Nanobody mutants against ribosomal protein eS17

The target is small ribosomal subunit protein eS17 from the TACK group.

Target sequence: MGRVKPRYVKSIAAKLLEAYPDKFTDSFDENKKIVAELADVGSKRVRNRIAGYITRLVKASKAKEKQEESTIATP

Starting nanobody, numbered sequentially along the chain: QVQLQESGGGLVQAGGSLRLSCAASERLSDDYAVGWFRQGPGKEREFAAAIVLVTDSTYYADSVKGRFTISRDNDKNTVYLQMNSLKPDDTAVYYCAALLGWVPSLIPNKNAYDYWGQGTQVTVSS

Predicted starting complex, target first:
Amino acid sequence: MGRVKPRYVKSIAAKLLEAYPDKFTDSFDENKKIVAELADVGSKRVRNRIAGYITRLVKASKAKEKQEESTIATP
Amino acid sequence: QVQLQESGGGLVQAGGSLRLSCAASERLSDDYAVGWFRQGPGKEREFAAAIVLVTDSTYYADSVKGRFTISRDNDKNTVYLQMNSLKPDDTAVYYCAALLGWVPSLIPNKNAYDYWGQGTQVTVSS
């Protein structure tokens, strides 16, 4: 019930991404609902932090994919 | 500014074992995955193994699964690749790499990795 360490939030987010790699998007609002369905964490604040971290990871992965496409033009 | 240094490469007979080490110049945050890639003669650099630092989850290419084990030191500055049952086809330069902001789809993708070591040669003779 006290303060939640960032590692705890990151660990749960990572486990959700590993278990459900195709469910999450780059939308925080969508990811909030998905986390609420998939994880039984005690507070809305913790669920929102998990969703926020997932959203940042998904956005970063899309940015890396976009960079990869612009760098390589291979048949 | 992360610097990675591999060590532990060498010449080994088929069936033998080697342990590679990847030392990071500074402690890597939980946001990283650390991977091993390898490049055989005339081949492209290919994914071998990775570990996600926040969960210690491990990922392996099919070609090494069951023979290679990735792990890390409790201090989190060193990642190891234990290579058992080595074959001549495992001959390659092995690279350590660090990926900031991982998702599962990026783990095997060499182009997503942000920092690379210089590589260490592993040669497996028959």

All structures and outcomes here are computed predictions, not measurements.

Mutant 1. Val54Asp changes a CDR2 residue that rests against target Lys10 and Ser11 and hydrogen-bonds through its backbone to target Arg7. Predicted binding is much weaker, so the starting design remains the parent. The nanobody adopts a different pose, with Asp54 only grazing target Gly2. Despite the positive charges nearby, this spot probably needs nonpolar packing.

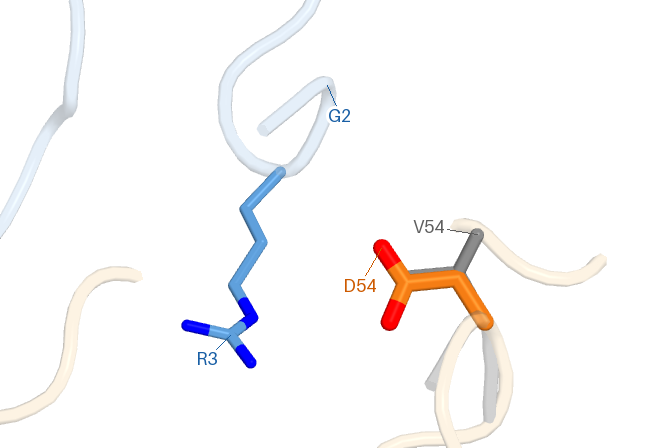
Val54Asp near target Gly2 and Arg3, with the old binder laid onto the new pose (old side chain gray, new orange, target residues blue). Only one of the repeated predictions is pictured each time, with dashes for its possible hydrogen bonds; only those that persist from model to model count as bonds in the text.

Mutant 2. Thr55Asp alters the next CDR2 residue, which hydrogen-bonds to target Glu18. It is predicted to weaken binding greatly and is dropped. No reliable pose emerges, plausibly because the new carboxylate and Glu18 repel each other.

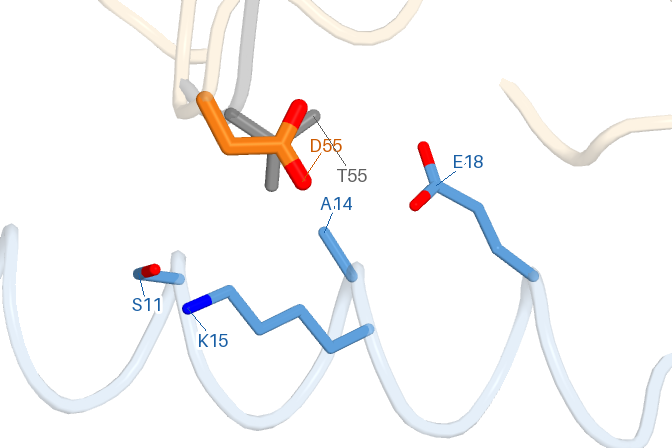
Thr55Asp laid onto the parent's pose, with target Ser11, Ala14, Lys15 and Glu18.

Mutant 3. Trp102Met replaces a CDR3 ring lying against target Ala14 and Glu18. Predicted binding is stronger, and this mutant becomes the parent. Met102 keeps Ala14 and reaches target Leu57, although binder Leu99 loses touch with target Lys64. A flexible, nonpolar chain may settle more easily between the two target helices in this version of the loop.

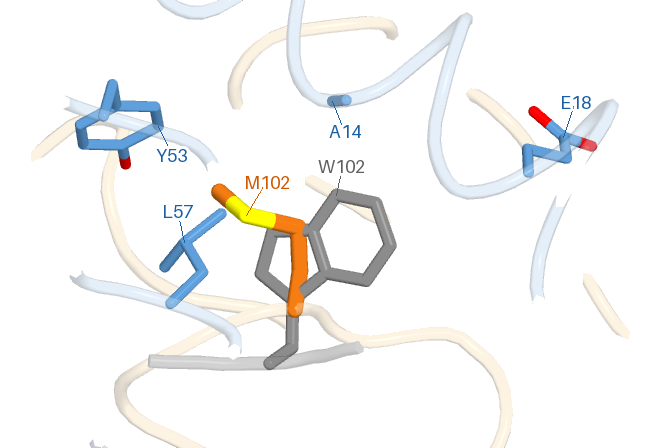
Trp102Met with target Ala14, Glu18, Tyr53 and Leu57.

Mutant 4. Val103Phe enlarges a CDR3 residue nestled against target Leu57 and Ser61. The change is predicted to weaken binding sharply, and valine stays. Phe103 trades Leu57 for target Leu17, while binder Asp30 loses its packing against target Arg7. The ring is probably too large to sit where valine does.

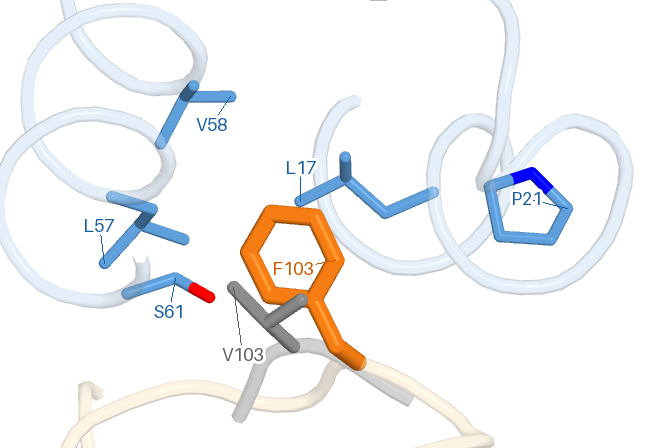
Val103Phe with target Leu17, Pro21, Leu57, Val58 and Ser61.

Mutant 5. Ala112Gly removes the methyl group from a CDR3 residue whose backbone hydrogen-bonds to target Lys64. Predicted binding is about the same, and the parent is retained. Glycine makes the same backbone bond, suggesting that the methyl contributes little.

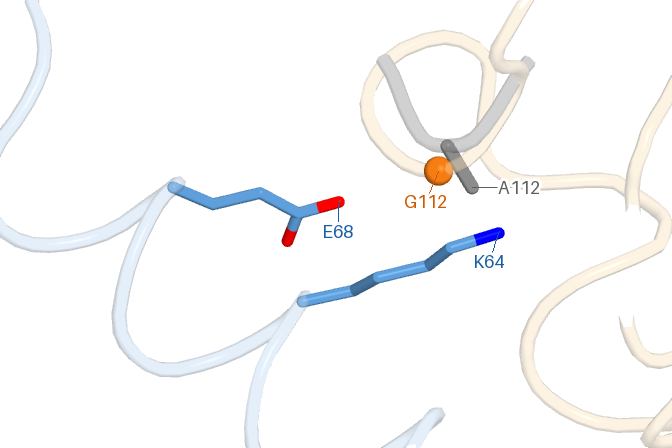
Ala112Gly with target Lys64 and Glu68.

Mutant 6. Thr55Val swaps a hydroxyl for a methyl in CDR2, where the current parent's threonine leans on target Ser11 and Lys15. Predicted binding is essentially unchanged, so threonine stays. Val55 keeps both contacts and adds target Ala14, while binder Tyr59 gains a hydrogen bond to target Glu18. The hydroxyl seems dispensable, provided the replacement is similar in shape and uncharged.

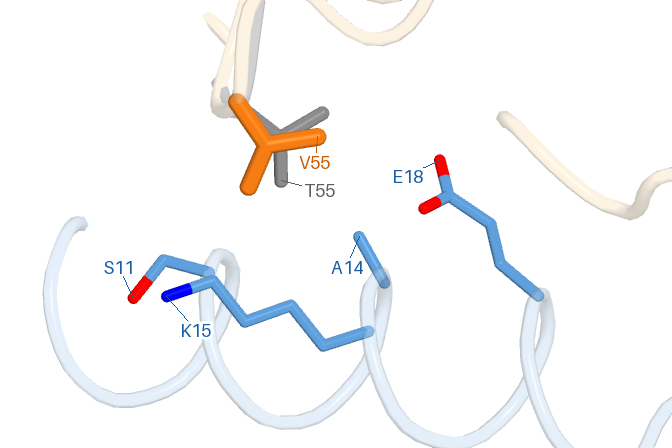
Thr55Val with target Ser11, Ala14, Lys15 and Glu18.

Mutant 7. Gly101Asn and Met102Trp come together in CDR3. The glycine only brushes target Leu57, and the methionine contacts target Ala14 and Leu57. The pair is predicted to strengthen binding and defines the new parent. Asn101 lies against target Leu57 and Ala60, and Trp102 returns to Ala14 and Glu18. Binder Asp31 gains a salt bridge to target Arg56, and binder Tyr59 a hydrogen bond to Glu18. Since restoring tryptophan alone would undo mutant 3, the gain appears to need Asn101, perhaps because it takes over the Leu57 contact.

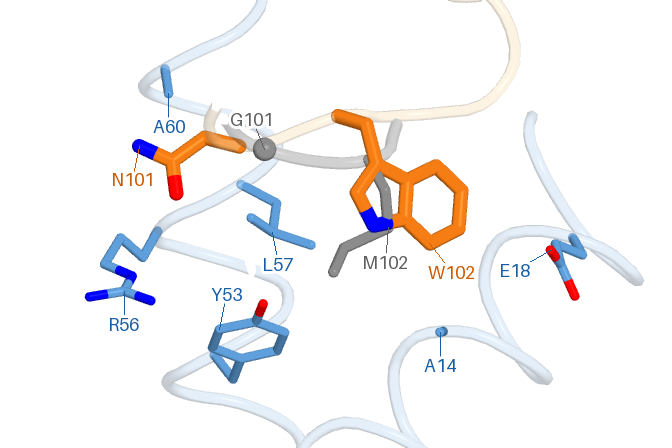
Gly101Asn and Met102Trp with target Ala14, Glu18, Tyr53, Arg56, Leu57 and Ala60.

Mutant 8. Ser57Ile in CDR2 accompanies Leu100Ile, Asn101Leu and Asn111Thr in CDR3. In the parent, Ser57 hydrogen-bonds to target Glu18, the Leu100 backbone to target Lys64 and Asn111 to target Glu68, while Asn101 touches target Leu57 and Ala60. Predicted binding hardly moves, and none of the four is kept. Ile57 rests against Glu18, Ile100 scarcely reaches Lys64, Leu101 adds target Arg56, and Thr111 preserves the Glu68 bond. Binder Asp31 loses its bridge to Arg56, so added packing may be offsetting lost polar contacts.

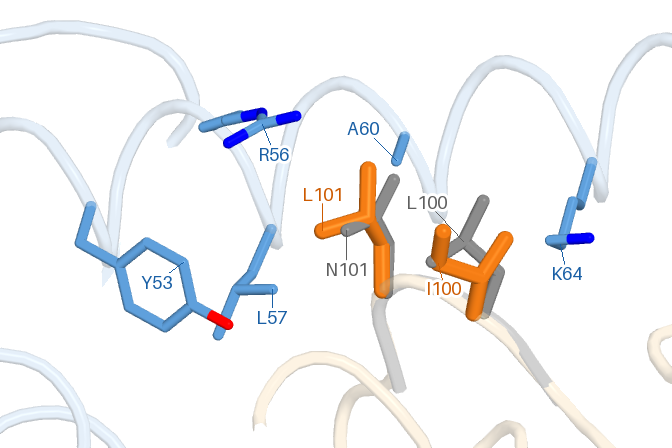
Leu100Ile and Asn101Leu with target Tyr53, Arg56, Leu57, Ala60 and Lys64.

Mutant 9. Asp30Phe in CDR1 joins Ser105Arg, Leu106Asn and Ala112Leu in CDR3. Beforehand, Asp30 forms a salt bridge with target Arg7, Ser105 has no lasting contact, Leu106 touches target Ser61, and the Ala112 backbone bonds to target Lys64. Predicted binding is stronger, and all four pass into the next parent. Phe30 lies against Arg7, Arg105 pairs with target Glu65, Asn106 hydrogen-bonds to Ser61, and Leu112 spans target Lys64, Glu65 and Glu68. A fuller grip on this helix may explain the gain, but no single mutation can be credited.

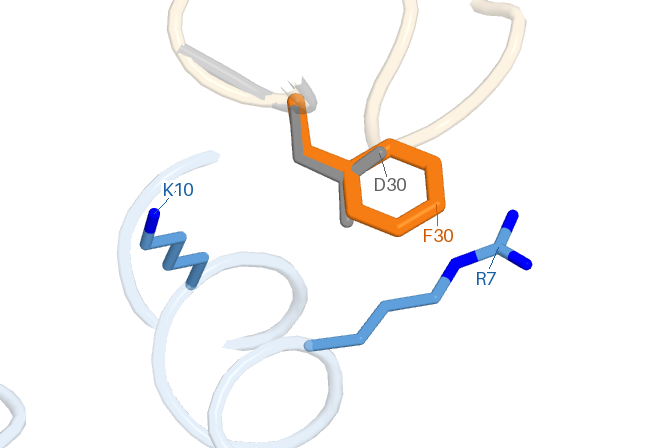
Asp30Phe with target Arg7 and Lys10.

Mutant 10. Asn101Ile changes a CDR3 residue that touches target Leu57 and Ala60 and now also hydrogen-bonds through its backbone to target Ser61. Predicted binding is far weaker, and the parent stands. Ile101 retains only Ala60, binder Asn106 switches from Ser61 to target Glu65, and binder Val54 loses its bond to target Arg7. Leucine was tolerated here in mutant 8, so the trouble may be isoleucine's branching next to the backbone rather than its nonpolar character.

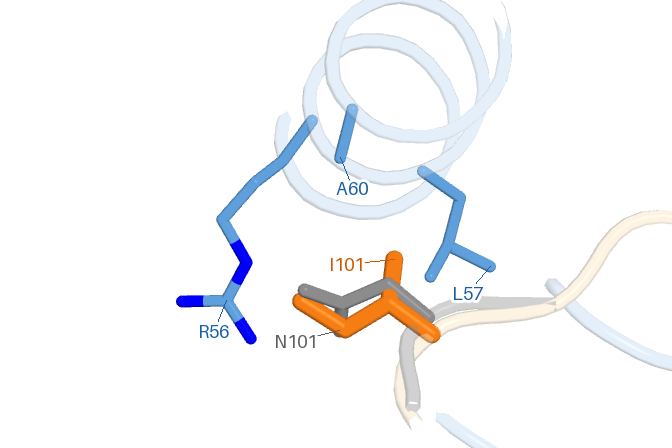
Asn101Ile with target Arg56, Leu57 and Ala60.

Mutant 11. Leu99Phe, Val103Ser, Leu112Ser and Asp114His all fall in CDR3. Both leucines contact target Lys64, with Leu112 also covering target Glu65 and Glu68; Val103 meets target Leu57 and Ser61, and Asp114 forms a salt bridge with Lys64. The set is predicted to weaken binding severely and is discarded. The nanobody can no longer be placed with confidence. Losing nonpolar packing and a charge pair together is a likely cause, though their shares cannot be separated.

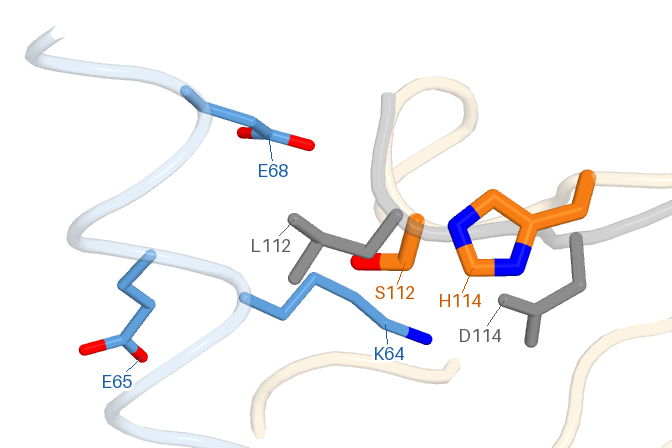
Leu112Ser and Asp114His with target Lys64, Glu65 and Glu68.

Mutant 12. Pro104Leu and Asn111Val alter two CDR3 residues: the proline fits against target Leu17, Glu18 and Pro21, and the asparagine hydrogen-bonds to target Glu68. Predicted binding is much weaker, so both originals stay. Leu104 reaches only Pro21, and Val111 touches Glu68 without bonding to it. Either the loss of proline's rigid fit or the missing hydrogen bond could be responsible.

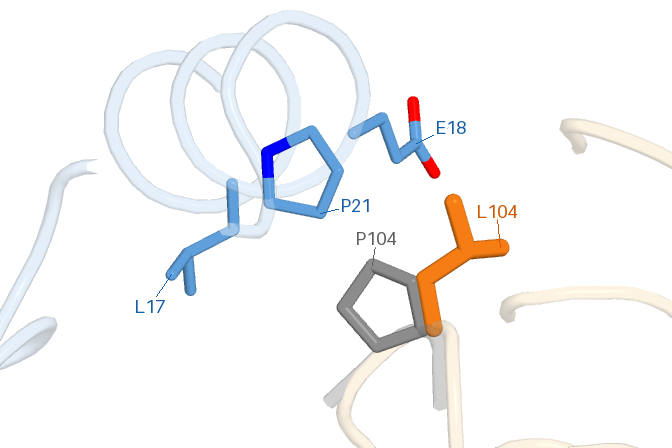
Pro104Leu with target Leu17, Glu18 and Pro21.

Mutant 13. Trp102Gly strips away the CDR3 side chain covering target Ala14 and Glu18. This is predicted to weaken binding, and tryptophan remains. Gly102 makes only glancing contact with target Leu57, and binder Asp31 loses its bonds to target Lys10 and Tyr53. Methionine and tryptophan both serve here, so the site probably wants nonpolar bulk.

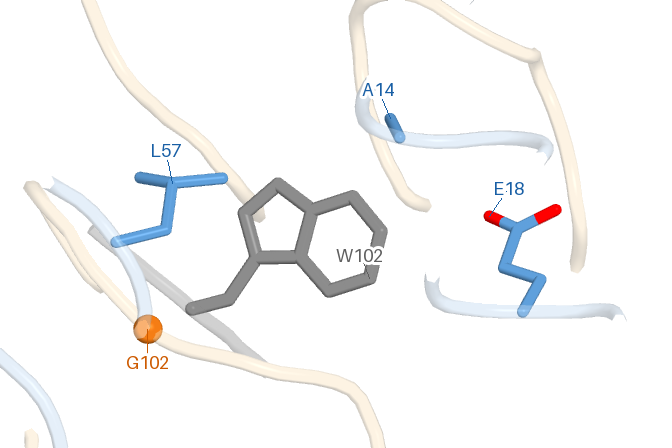
Trp102Gly with target Ala14, Glu18 and Leu57.

Mutant 14. Asp31Tyr in CDR1 is paired with Thr55Asn in CDR2. Asp31 forms salt bridges with target Lys10 and Arg56 and hydrogen-bonds to target Tyr53, while Thr55 rests on target Ser11 and Lys15. Predicted binding is far weaker, and neither mutation is adopted. The pose shifts, leaving Tyr31 without a stable partner, although Asn55 bonds to the Ser11 backbone. The loss of Asp31's polar network is a plausible cause, but this pair cannot establish it.

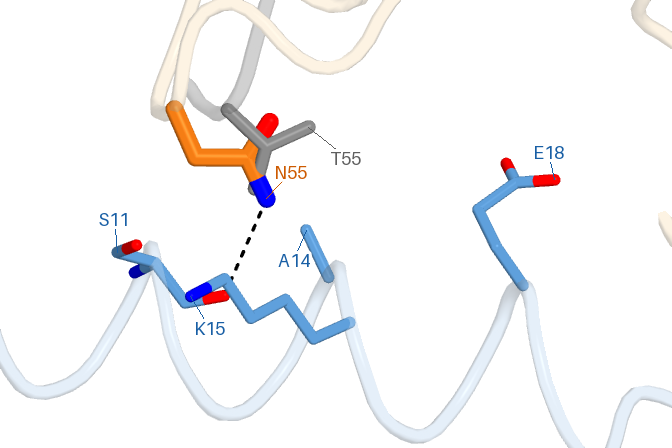
Thr55Asn with target Ser11, Ala14, Lys15 and Glu18.

Mutant 15. Asp31Glu lengthens the CDR1 side chain that links target Lys10, Tyr53 and Arg56, keeping its charge. Predicted binding is weaker, so aspartate stays. Glu31 still pairs with Lys10 and touches Tyr53, but loses the Arg56 bridge and the Tyr53 hydrogen bond. The extra methylene probably pushes the carboxylate out of position to serve all three.

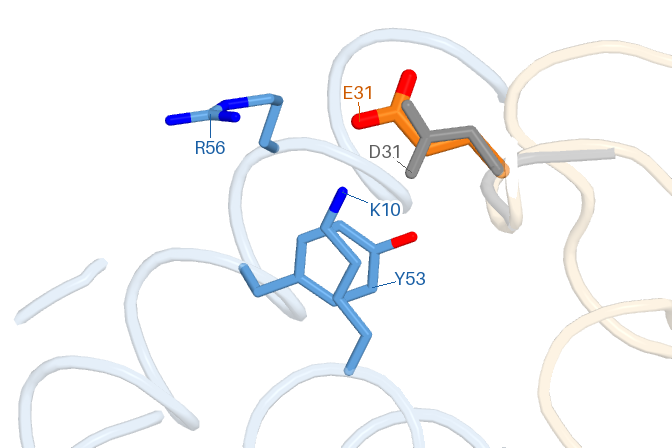
Asp31Glu with target Lys10, Tyr53 and Arg56.

Mutant 16. Asp31Tyr now appears alone, replacing the same partner of target Lys10, Tyr53 and Arg56. It is predicted to weaken binding greatly and is set aside. Again the pose shifts and Tyr31 finds no lasting contact, while binder Phe30 and Val54 lose their hold on target Arg7. This mutation is therefore enough to account for mutant 14, probably because a large neutral ring cannot replace the anchoring carboxylate.

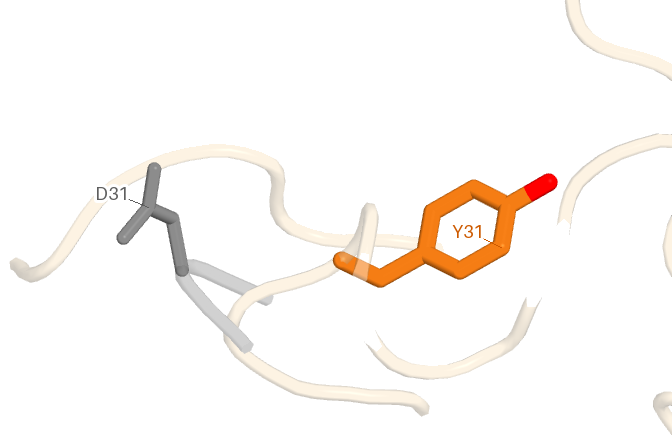
Asp31Tyr with the old binder laid onto the new pose, where no target residue is close enough to be drawn.

Mutant 17. Asp31Leu, Tyr59Ala, Pro104Ile and Arg105Ser span all three CDRs. In the parent, Asp31 engages target Lys10, Tyr53 and Arg56, Tyr59 hydrogen-bonds to target Glu18, Pro104 contacts target Leu17, Glu18 and Pro21, and Arg105 pairs with target Glu65. Predicted binding is much weaker, and the parent is kept. No dependable pose is found. The other Asp31 mutants make that position a suspect, but any of the four changes may contribute.

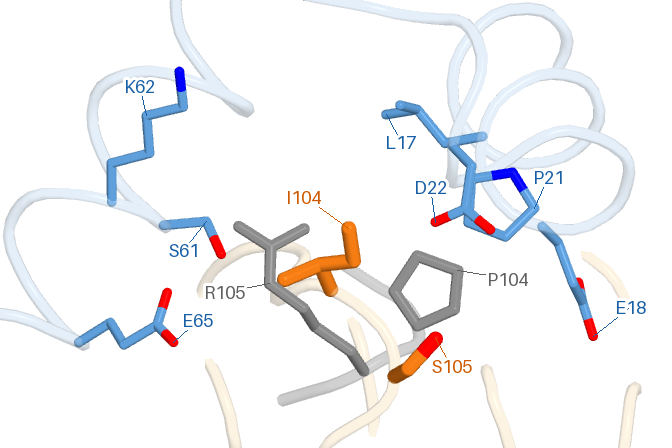
Pro104Ile and Arg105Ser with target Leu17, Glu18, Pro21, Ser61, Lys62 and Glu65.

The best design overall is mutant 9, which differs from the start by Asp30Phe, Gly101Asn, Ser105Arg, Leu106Asn and Ala112Leu. Its interface is modelled with confidence, and its predicted binding is much stronger than the starting nanobody's.

Final sequence: QVQLQESGGGLVQAGGSLRLSCAASERLSFDYAVGWFRQGPGKEREFAAAIVLVTDSTYYADSVKGRFTISRDNDKNTVYLQMNSLKPDDTAVYYCAALLNWVPRNIPNKNLYDYWGQGTQVTVSS

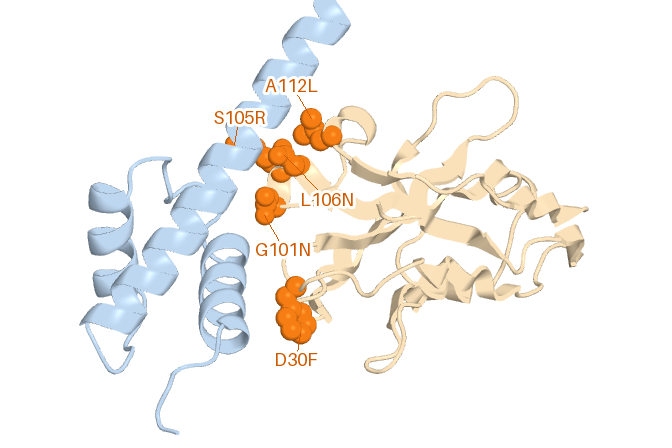
The final complex, with the target pale blue, the binder pale orange and side chains that differ from the start as orange spheres.

Against this target, the predictions favor a short acid at binder position 31, where aspartate meets target Lys10, Tyr53 and Arg56. In CDR2 they favor valine at 54 and a small, uncharged residue at 55, with binder Ser57 and Tyr59 offering hydroxyls to target Glu18.

In CDR3 they favor asparagine at 101, nonpolar bulk at 102 over target Ala14, and compact valine at 103 against target Leu57. Support for the rest comes only from combined mutations: binder Pro104 against target Leu17 and Pro21, Phe30 against target Arg7, and Arg105, Asn106, Asn111, Leu112 and Asp114 complementing the target helix from Ser61 to Glu68.

The predictions argue against aspartate at binder positions 54 and 55, a longer or neutral side chain at 31, isoleucine at 101, glycine at 102 and phenylalanine at 103.